# Tuning a minibinder against ErpA

The target is the iron-sulfur cluster insertion protein ErpA from Francisella tularensis subsp. tularensis.

Target sequence: MSEVVQSVDPINFTEAASLKVKELIEEEGDNSLSLRVYITGGGCSGFQYAFAFDNEVKEDDMVITKNGVRLLVDSMSFQYLVGADVDYKDDVEGAYFVIRNPNAKTTCGCGSSFSV

Starting binder: SHLIILANPSPRERAIKRRIVRLIRAGRIDEARRVLDEYIRSVGSEHRARAMASMAMREYRRYLRRLAQ

Modelled complex:
Amino acid sequence: MSEVVQSVDPINFTEAASLKVKELIEEEGDNSLSLRVYITGGGCSGFQYAFAFDNEVKEDDMVITKNGVRLLVDSMSFQYLVGADVDYKDDVEGAYFVIRNPNAKTTCGCGSSFSV
Amino acid sequence: SHLIILANPSPRERAIKRRIVRLIRAGRIDEARRVLDEYIRSVGSEHRARAMASMAMREYRRYLRRLAQ
């Protein structure tokens, strides 16, 4: 039985985002850090995205590596983030991280919260 | 870790971040602190408040390093 299966990361950790995270980790001087992406309650639409740096990788974390930088997603949050992009924008209004999530049914007018 | 990042900032949050950064870079630390405190009181989200504070602290550490050079 021959199967051609392309290994596709379930979350797109973009080149721009990974390089910016690498820069932040280097500035902190702690290469054990990974970026954790997760979902919290709150906001006008019920859920908010959260980023935090973490020294630990849990057994059930989804780990996505790009440019030597790890993106971690806990198992509970993963179900809401499958297919999302984690990206970094740098425009005239500033530089910021953005998550584009195909699973979001609604996004608050401010863009900071969503529902599924 | 105390390193927290604000994701999907609103236009208002992007403007607040820019103002805090400009004030810190100009050495106007007390003014930057007041802008941050006002945001923290208004945002209604502990995570977002901590993220903005973390951003401000990172910028302040950068400012101090530049002064030491």

All structures, and every verdict on whether binding rises, falls or holds, are computed rather than measured.

## The N-terminal loop and helix 3

R14K+H47F+R62H: no predicted change in binding, so the starting design remains the running best. The binder's Lys14 keeps the salt bridge to target Glu93, and Phe47 rests on target Ala50 as the histidine did. His62 trades a salt bridge with target Glu27 for a hydrogen bond. Each position keeps its partner, which may be why little changes.

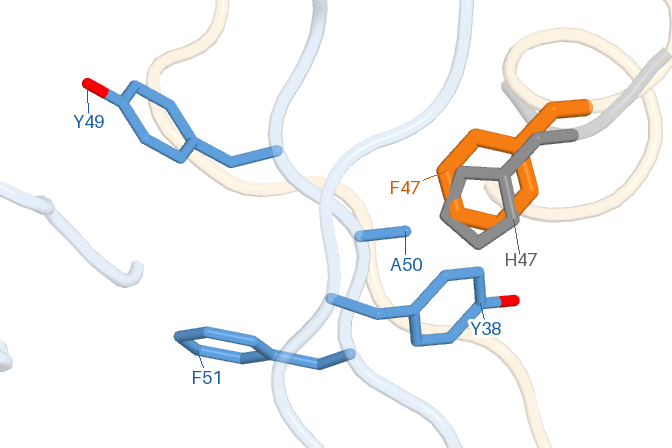
H47F beside target Tyr38, Ala50 and Phe51, with the old side chain gray, the new one orange and target residues blue. Each close-up shows one of several predicted models, with close polar atoms joined by dashes; the text follows the consensus of the predictions, so the two can differ.

Next comes L3P+K17Y+G44P, and the predicted call is no real effect. Pro3 preserves the backbone hydrogen bond and packing with target Phe53, though it loses Glu28. Tyr17 gives up the lysine's bond to the backbone of target Ala95, which seems dispensable, and position 44 makes no lasting contact either way.

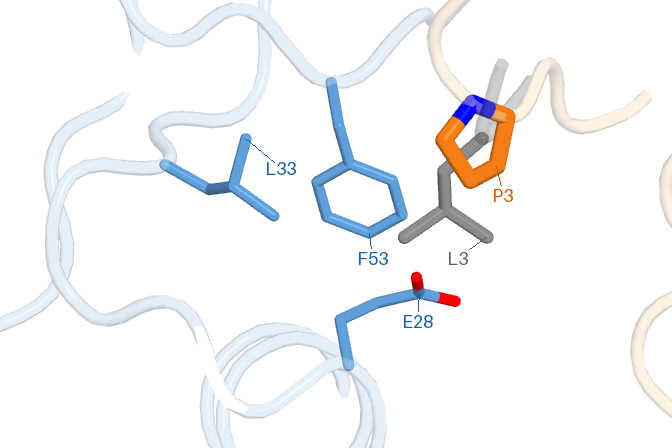
L3P near target Glu28, Leu33 and Phe53.

If H47L is applied, binding is expected to stay flat. Leucine sits against target Ala50 just as histidine does, so that contact apparently needs no imidazole.

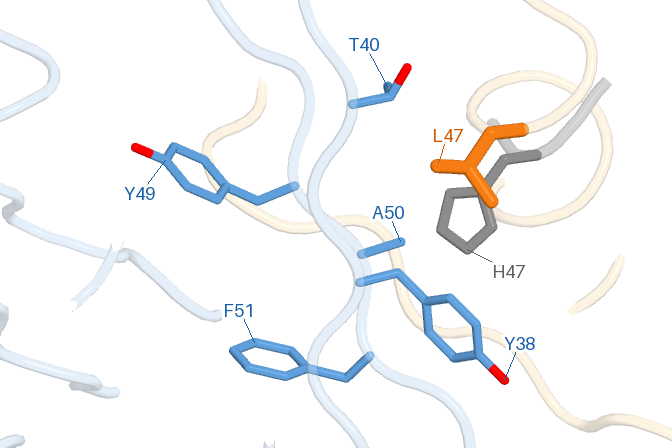
H47L with target Tyr38, Thr40 and Ala50.

Relative to the running best, I4H is predicted to bind far worse. The binder's Ile4 only grazes target Phe51 and Ala52, and the mutant cannot be placed reliably on the target, so the contacts offer no explanation.

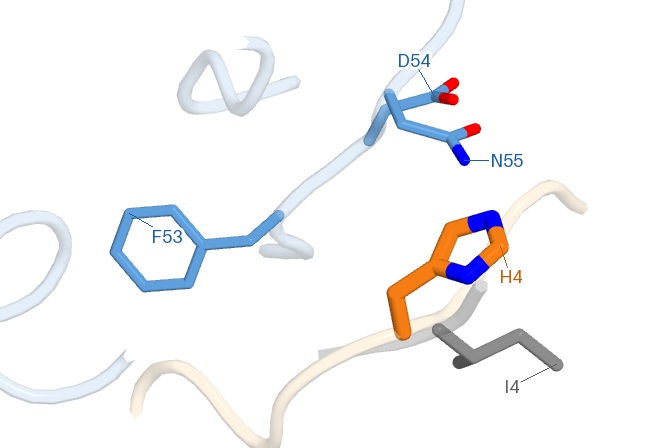
I4H near target Phe53, Asp54 and Asn55, with the old binder laid onto the new pose.

A7L+H47M: a worse binder, by prediction. Ala7 lies against target Tyr49 and Phe51, and leucine also reaches Ala50, Phe97 and Ile99, while Met47 keeps the Ala50 contact. However, the binder's Asn8 loses its packing on target Tyr49 and Ile99. The leucine may crowd its neighbor, although this candidate cannot separate the two mutations.

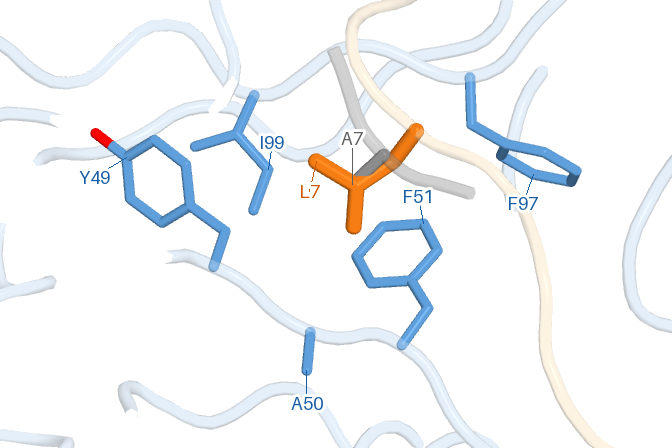
A7L among target Tyr49, Phe51, Phe97 and Ile99.

For S1M+R48Q, the predicted call is reduced binding. Met1 abandons the serine's bond to the backbone of target Phe53 and settles against Arg36, Tyr38, Ala52 and Asp54. The binder's Leu3 also loses its backbone bond to Phe53, and the shortened side chain at binder position 48 hardly reaches target Gln48. Either the shifted terminus or the lost packing could be responsible.

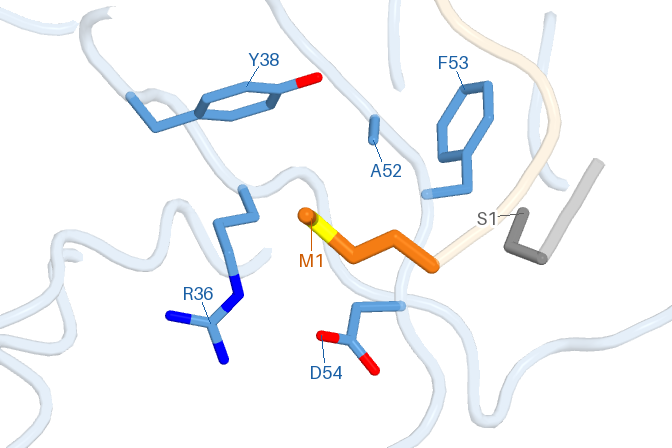
S1M near target Arg36, Tyr38 and Phe53, with the old binder laid onto the new pose.

## The hydrophobic patch around target Phe51

If I5F+S10T+H47D is applied, modelled binding goes down. The binder's Ile5 nestles among target Phe51, Phe53 and Phe97; phenylalanine keeps the backbone bond to Phe51 but exchanges Phe97 for Leu24. Thr10 still touches target Cys110, and Asp47 leaves target Ala50 to hydrogen-bond with Thr40. The salt bridge from binder Arg61 to target Glu28 also disappears, leaving several possible causes.

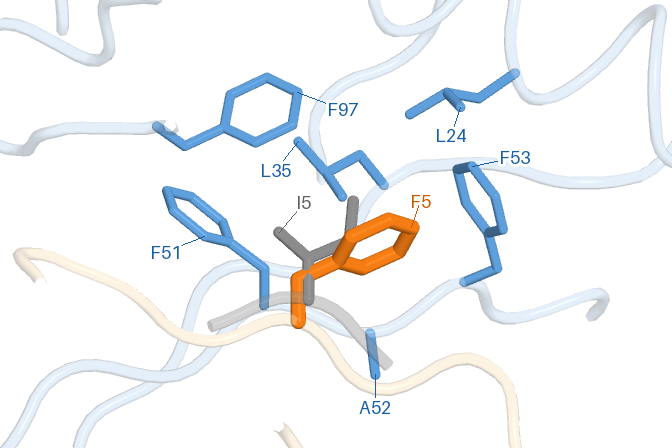
I5F among target Leu24, Phe51, Phe53 and Phe97.

Against the running best, L3M+I5F+L6F is expected to bind worse. Met3 reproduces the leucine's contacts with target Glu28 and Phe53, and position 6 remains at the fringe. Phe5 again gains target Leu24 at the expense of Phe97.

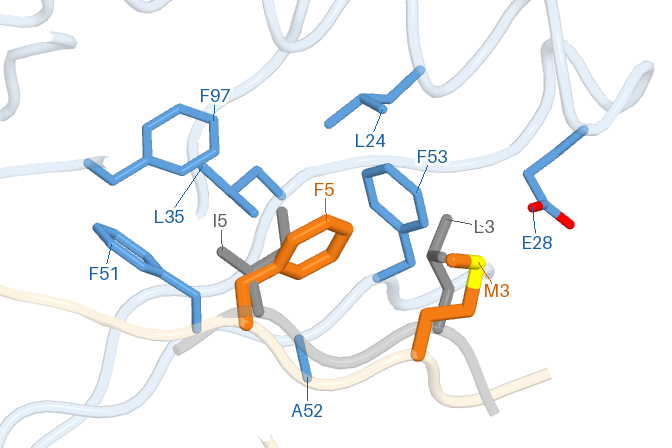
I5F and L3M with target Leu24, Glu28, Phe53 and Phe97.

L3M+I5F+H47E: a weaker binder in the prediction. Met3 behaves as before, Glu47 moves from target Ala50 to Tyr38 and Thr40, and Phe5 reaches target Leu24 and Leu35 but misses Phe97. All three candidates containing I5F fall behind, which suggests that the ring fits this patch less well than branched isoleucine, though I5F is never tested alone.

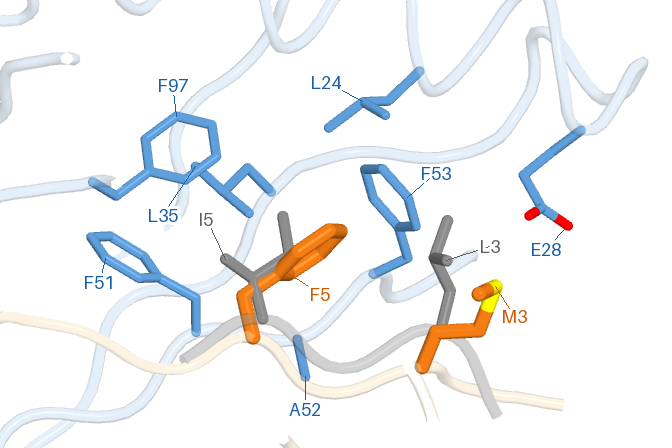
I5F and L3M with target Leu24, Leu35, Phe51 and Phe53.

With H47Y, the predicted call is enhanced binding, and this candidate becomes the running best. Tyrosine keeps the packing on target Ala50 and adds a hydrogen bond to the backbone of Phe51. The gain belongs to this one mutation, plausibly because the ring covers a nonpolar surface while its hydroxyl supplies a polar anchor.

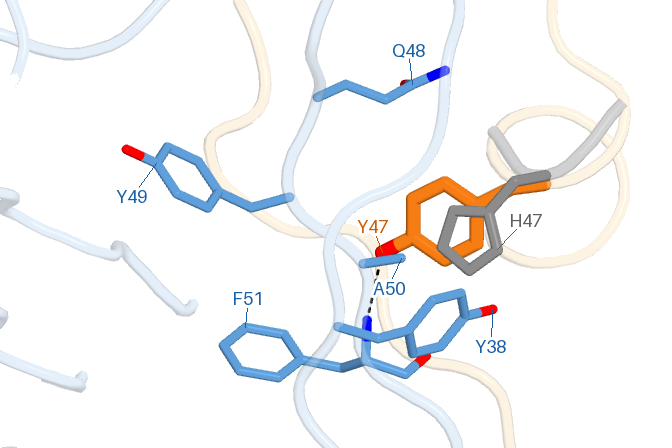
H47Y beside target Tyr49, Ala50 and Phe51.

## Along the loop and the flanking helices

If S10T+R12E is added to the Tyr47 design, computed binding stays level. Thr10 picks up target Cys110, which Ser10 no longer touches here, while position 12 stays clear of the target. Elsewhere, binder Ser45 loses its bond to target Gln48, so small gains and losses may cancel. Neither mutation is kept.

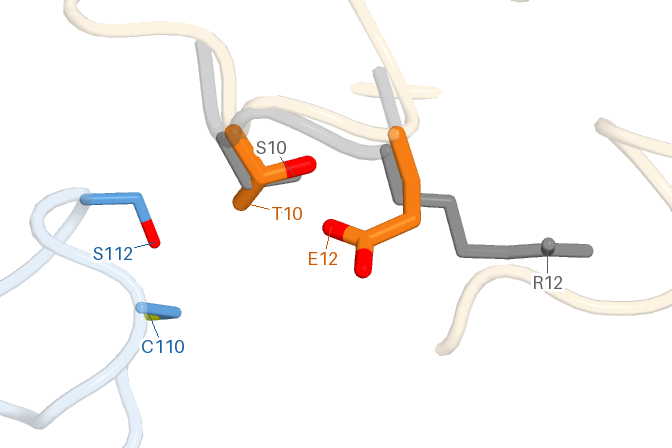
S10T and R12E with target Cys110 and Ser112.

Relative to the running best, I5V+P9N+S45N is predicted to bind much worse. Valine, a carbon shorter than isoleucine, no longer reaches target Phe53, and Asn9 only brushes target Tyr96, where proline packed. Asn45 keeps the bond to target Gln48 and adds one to the Gly42 backbone. Lost nonpolar packing, perhaps with a floppier loop, is the likeliest cause.

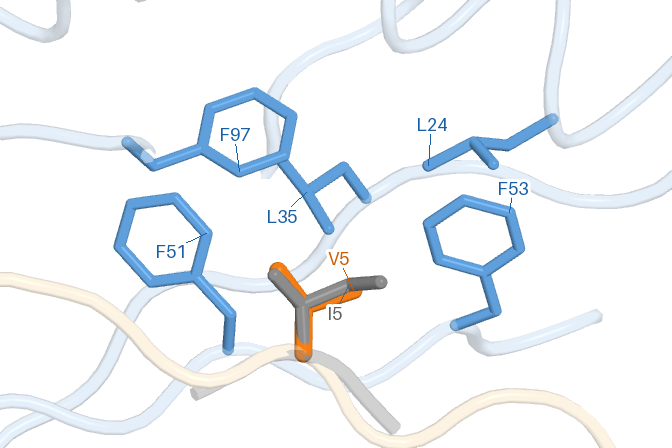
I5V among target Phe51, Phe53 and Phe97.

I4L+G44E+Y47E: essentially no change in predicted binding, and the running best stands. Leu4 settles on target Ala52, while Glu44 finds no stable partner. Glu47 gives up the tyrosine's contacts but hydrogen-bonds to target Tyr38 and lies against Thr40. This alternative anchor, or the accompanying mutations, may make up for the tyrosine.

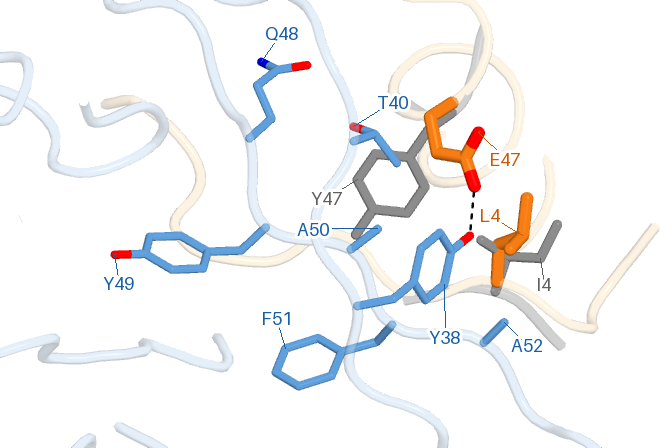
Y47E and I4L with target Tyr38, Thr40, Ala50 and Ala52.

For I4H+S10T+K17M, the predicted call is slightly enhanced binding, and all three are carried forward. Thr10 gains target Cys110, Met17 loses the lysine's bond to target Ala95, and His4, peripheral like the isoleucine, skims target Tyr38, Phe51 and Ala52. I4H alone was predicted to be very damaging in the starting design, so its effect seems to depend on context in a way the contacts do not explain.

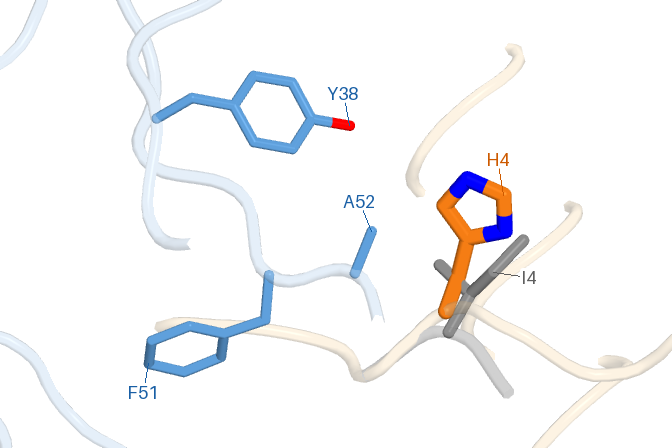
I4H near target Tyr38, Phe51 and Ala52.

If L3F+R18I+Y47F is applied, binding is expected to drop. Phe3 holds on to target Phe53 and adds Glu28. Ile18 and Phe47 preserve their packing but lose hydrogen bonds to the target backbone, at Glu93 and Phe51 respectively. Neither new side chain has a polar group to offer, which may account for the decline.

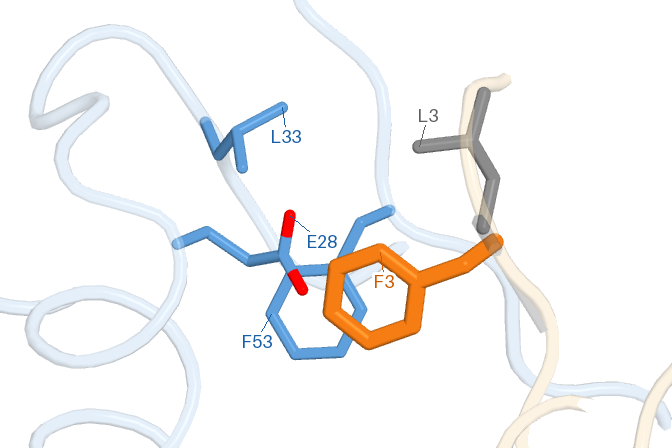
L3F beside target Glu28, Leu33 and Phe53.

Compared with the running best, E38R+G44E is predicted to bind slightly better, and both mutations are kept. Neither binder position, in helix 2 and the loop after it, has a lasting target contact before or after. Altered charge distribution or loop shape could matter, but the contacts do not settle it.

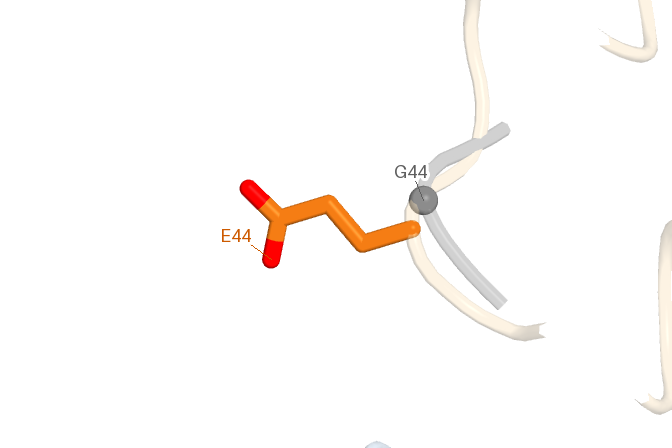
G44E, with no target residue close enough to be drawn.

L3M+N8Y: a far worse binder, by prediction. Met3 retains its hold on target Phe53 and adds Glu28. Tyr8 keeps the backbone pairing with target Phe97 but loses the asparagine's packing and hydrogen bond at Ile99, reaching Tyr96 and Gly111 instead. The binder's Arg18 also loses packing on target Glu93 and Gly94. The bulky tyrosine is the likelier cause, though it is not isolated.

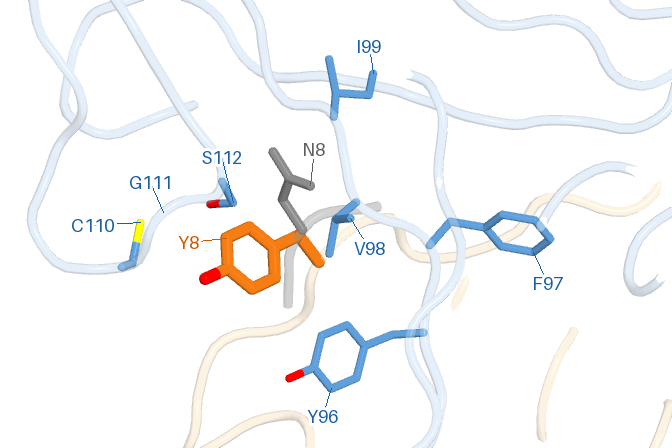
N8Y among target Tyr96, Phe97, Ile99 and Gly111.

## The interface as a whole

The overall best design carries I4H+S10T+K17M+E38R+G44E+H47Y. It is predicted to bind far better than the start, with a confidently modelled interface.

Final binder: SHLHILANPTPRERAIMRRIVRLIRAGRIDEARRVLDRYIRSVESEYRARAMASMAMREYRRYLRRLAQ

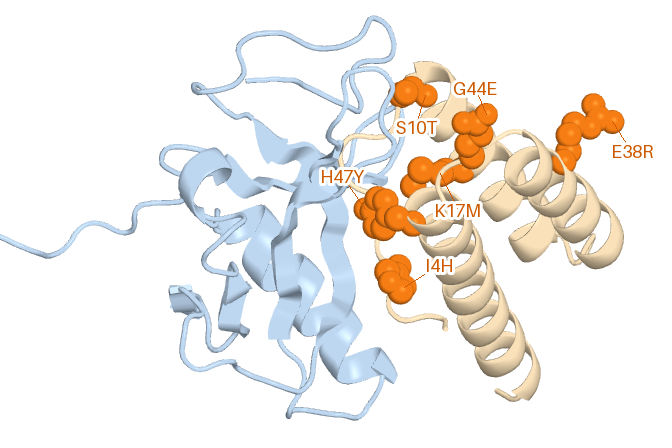
The whole final complex, with the target pale blue, the binder pale orange and side chains that differ from the start as orange spheres.

The predictions favor an N-terminal binder loop that pairs backbone to backbone with the target, through position 3 to Phe53, position 5 to Phe51 and position 8 to Phe97. Along it, they favor isoleucine at 5 to span those phenylalanines, a small residue at 7, asparagine at 8 for the backbone of target Ile99, and proline at 9 against target Tyr96. Threonine at 10 offers a contact with target Cys110.

On the binder's helices, the clearest preference is tyrosine at 47, which combines packing with a hydrogen bond. The favored design also keeps Arg18 for the backbone of target Glu93, Arg48 against target Gln48, and Arg61, Arg62 and Arg65 facing the target's acidic Glu27 and Glu28.

The changes to avoid, inferred mostly from combined mutations, are extra bulk at binder positions 5, 7 and 8, reduced packing at 5 and 9, and purely nonpolar replacements at 18 and 47 together. A larger side chain that touches more of ErpA often comes with weaker predicted binding when existing contacts are lost.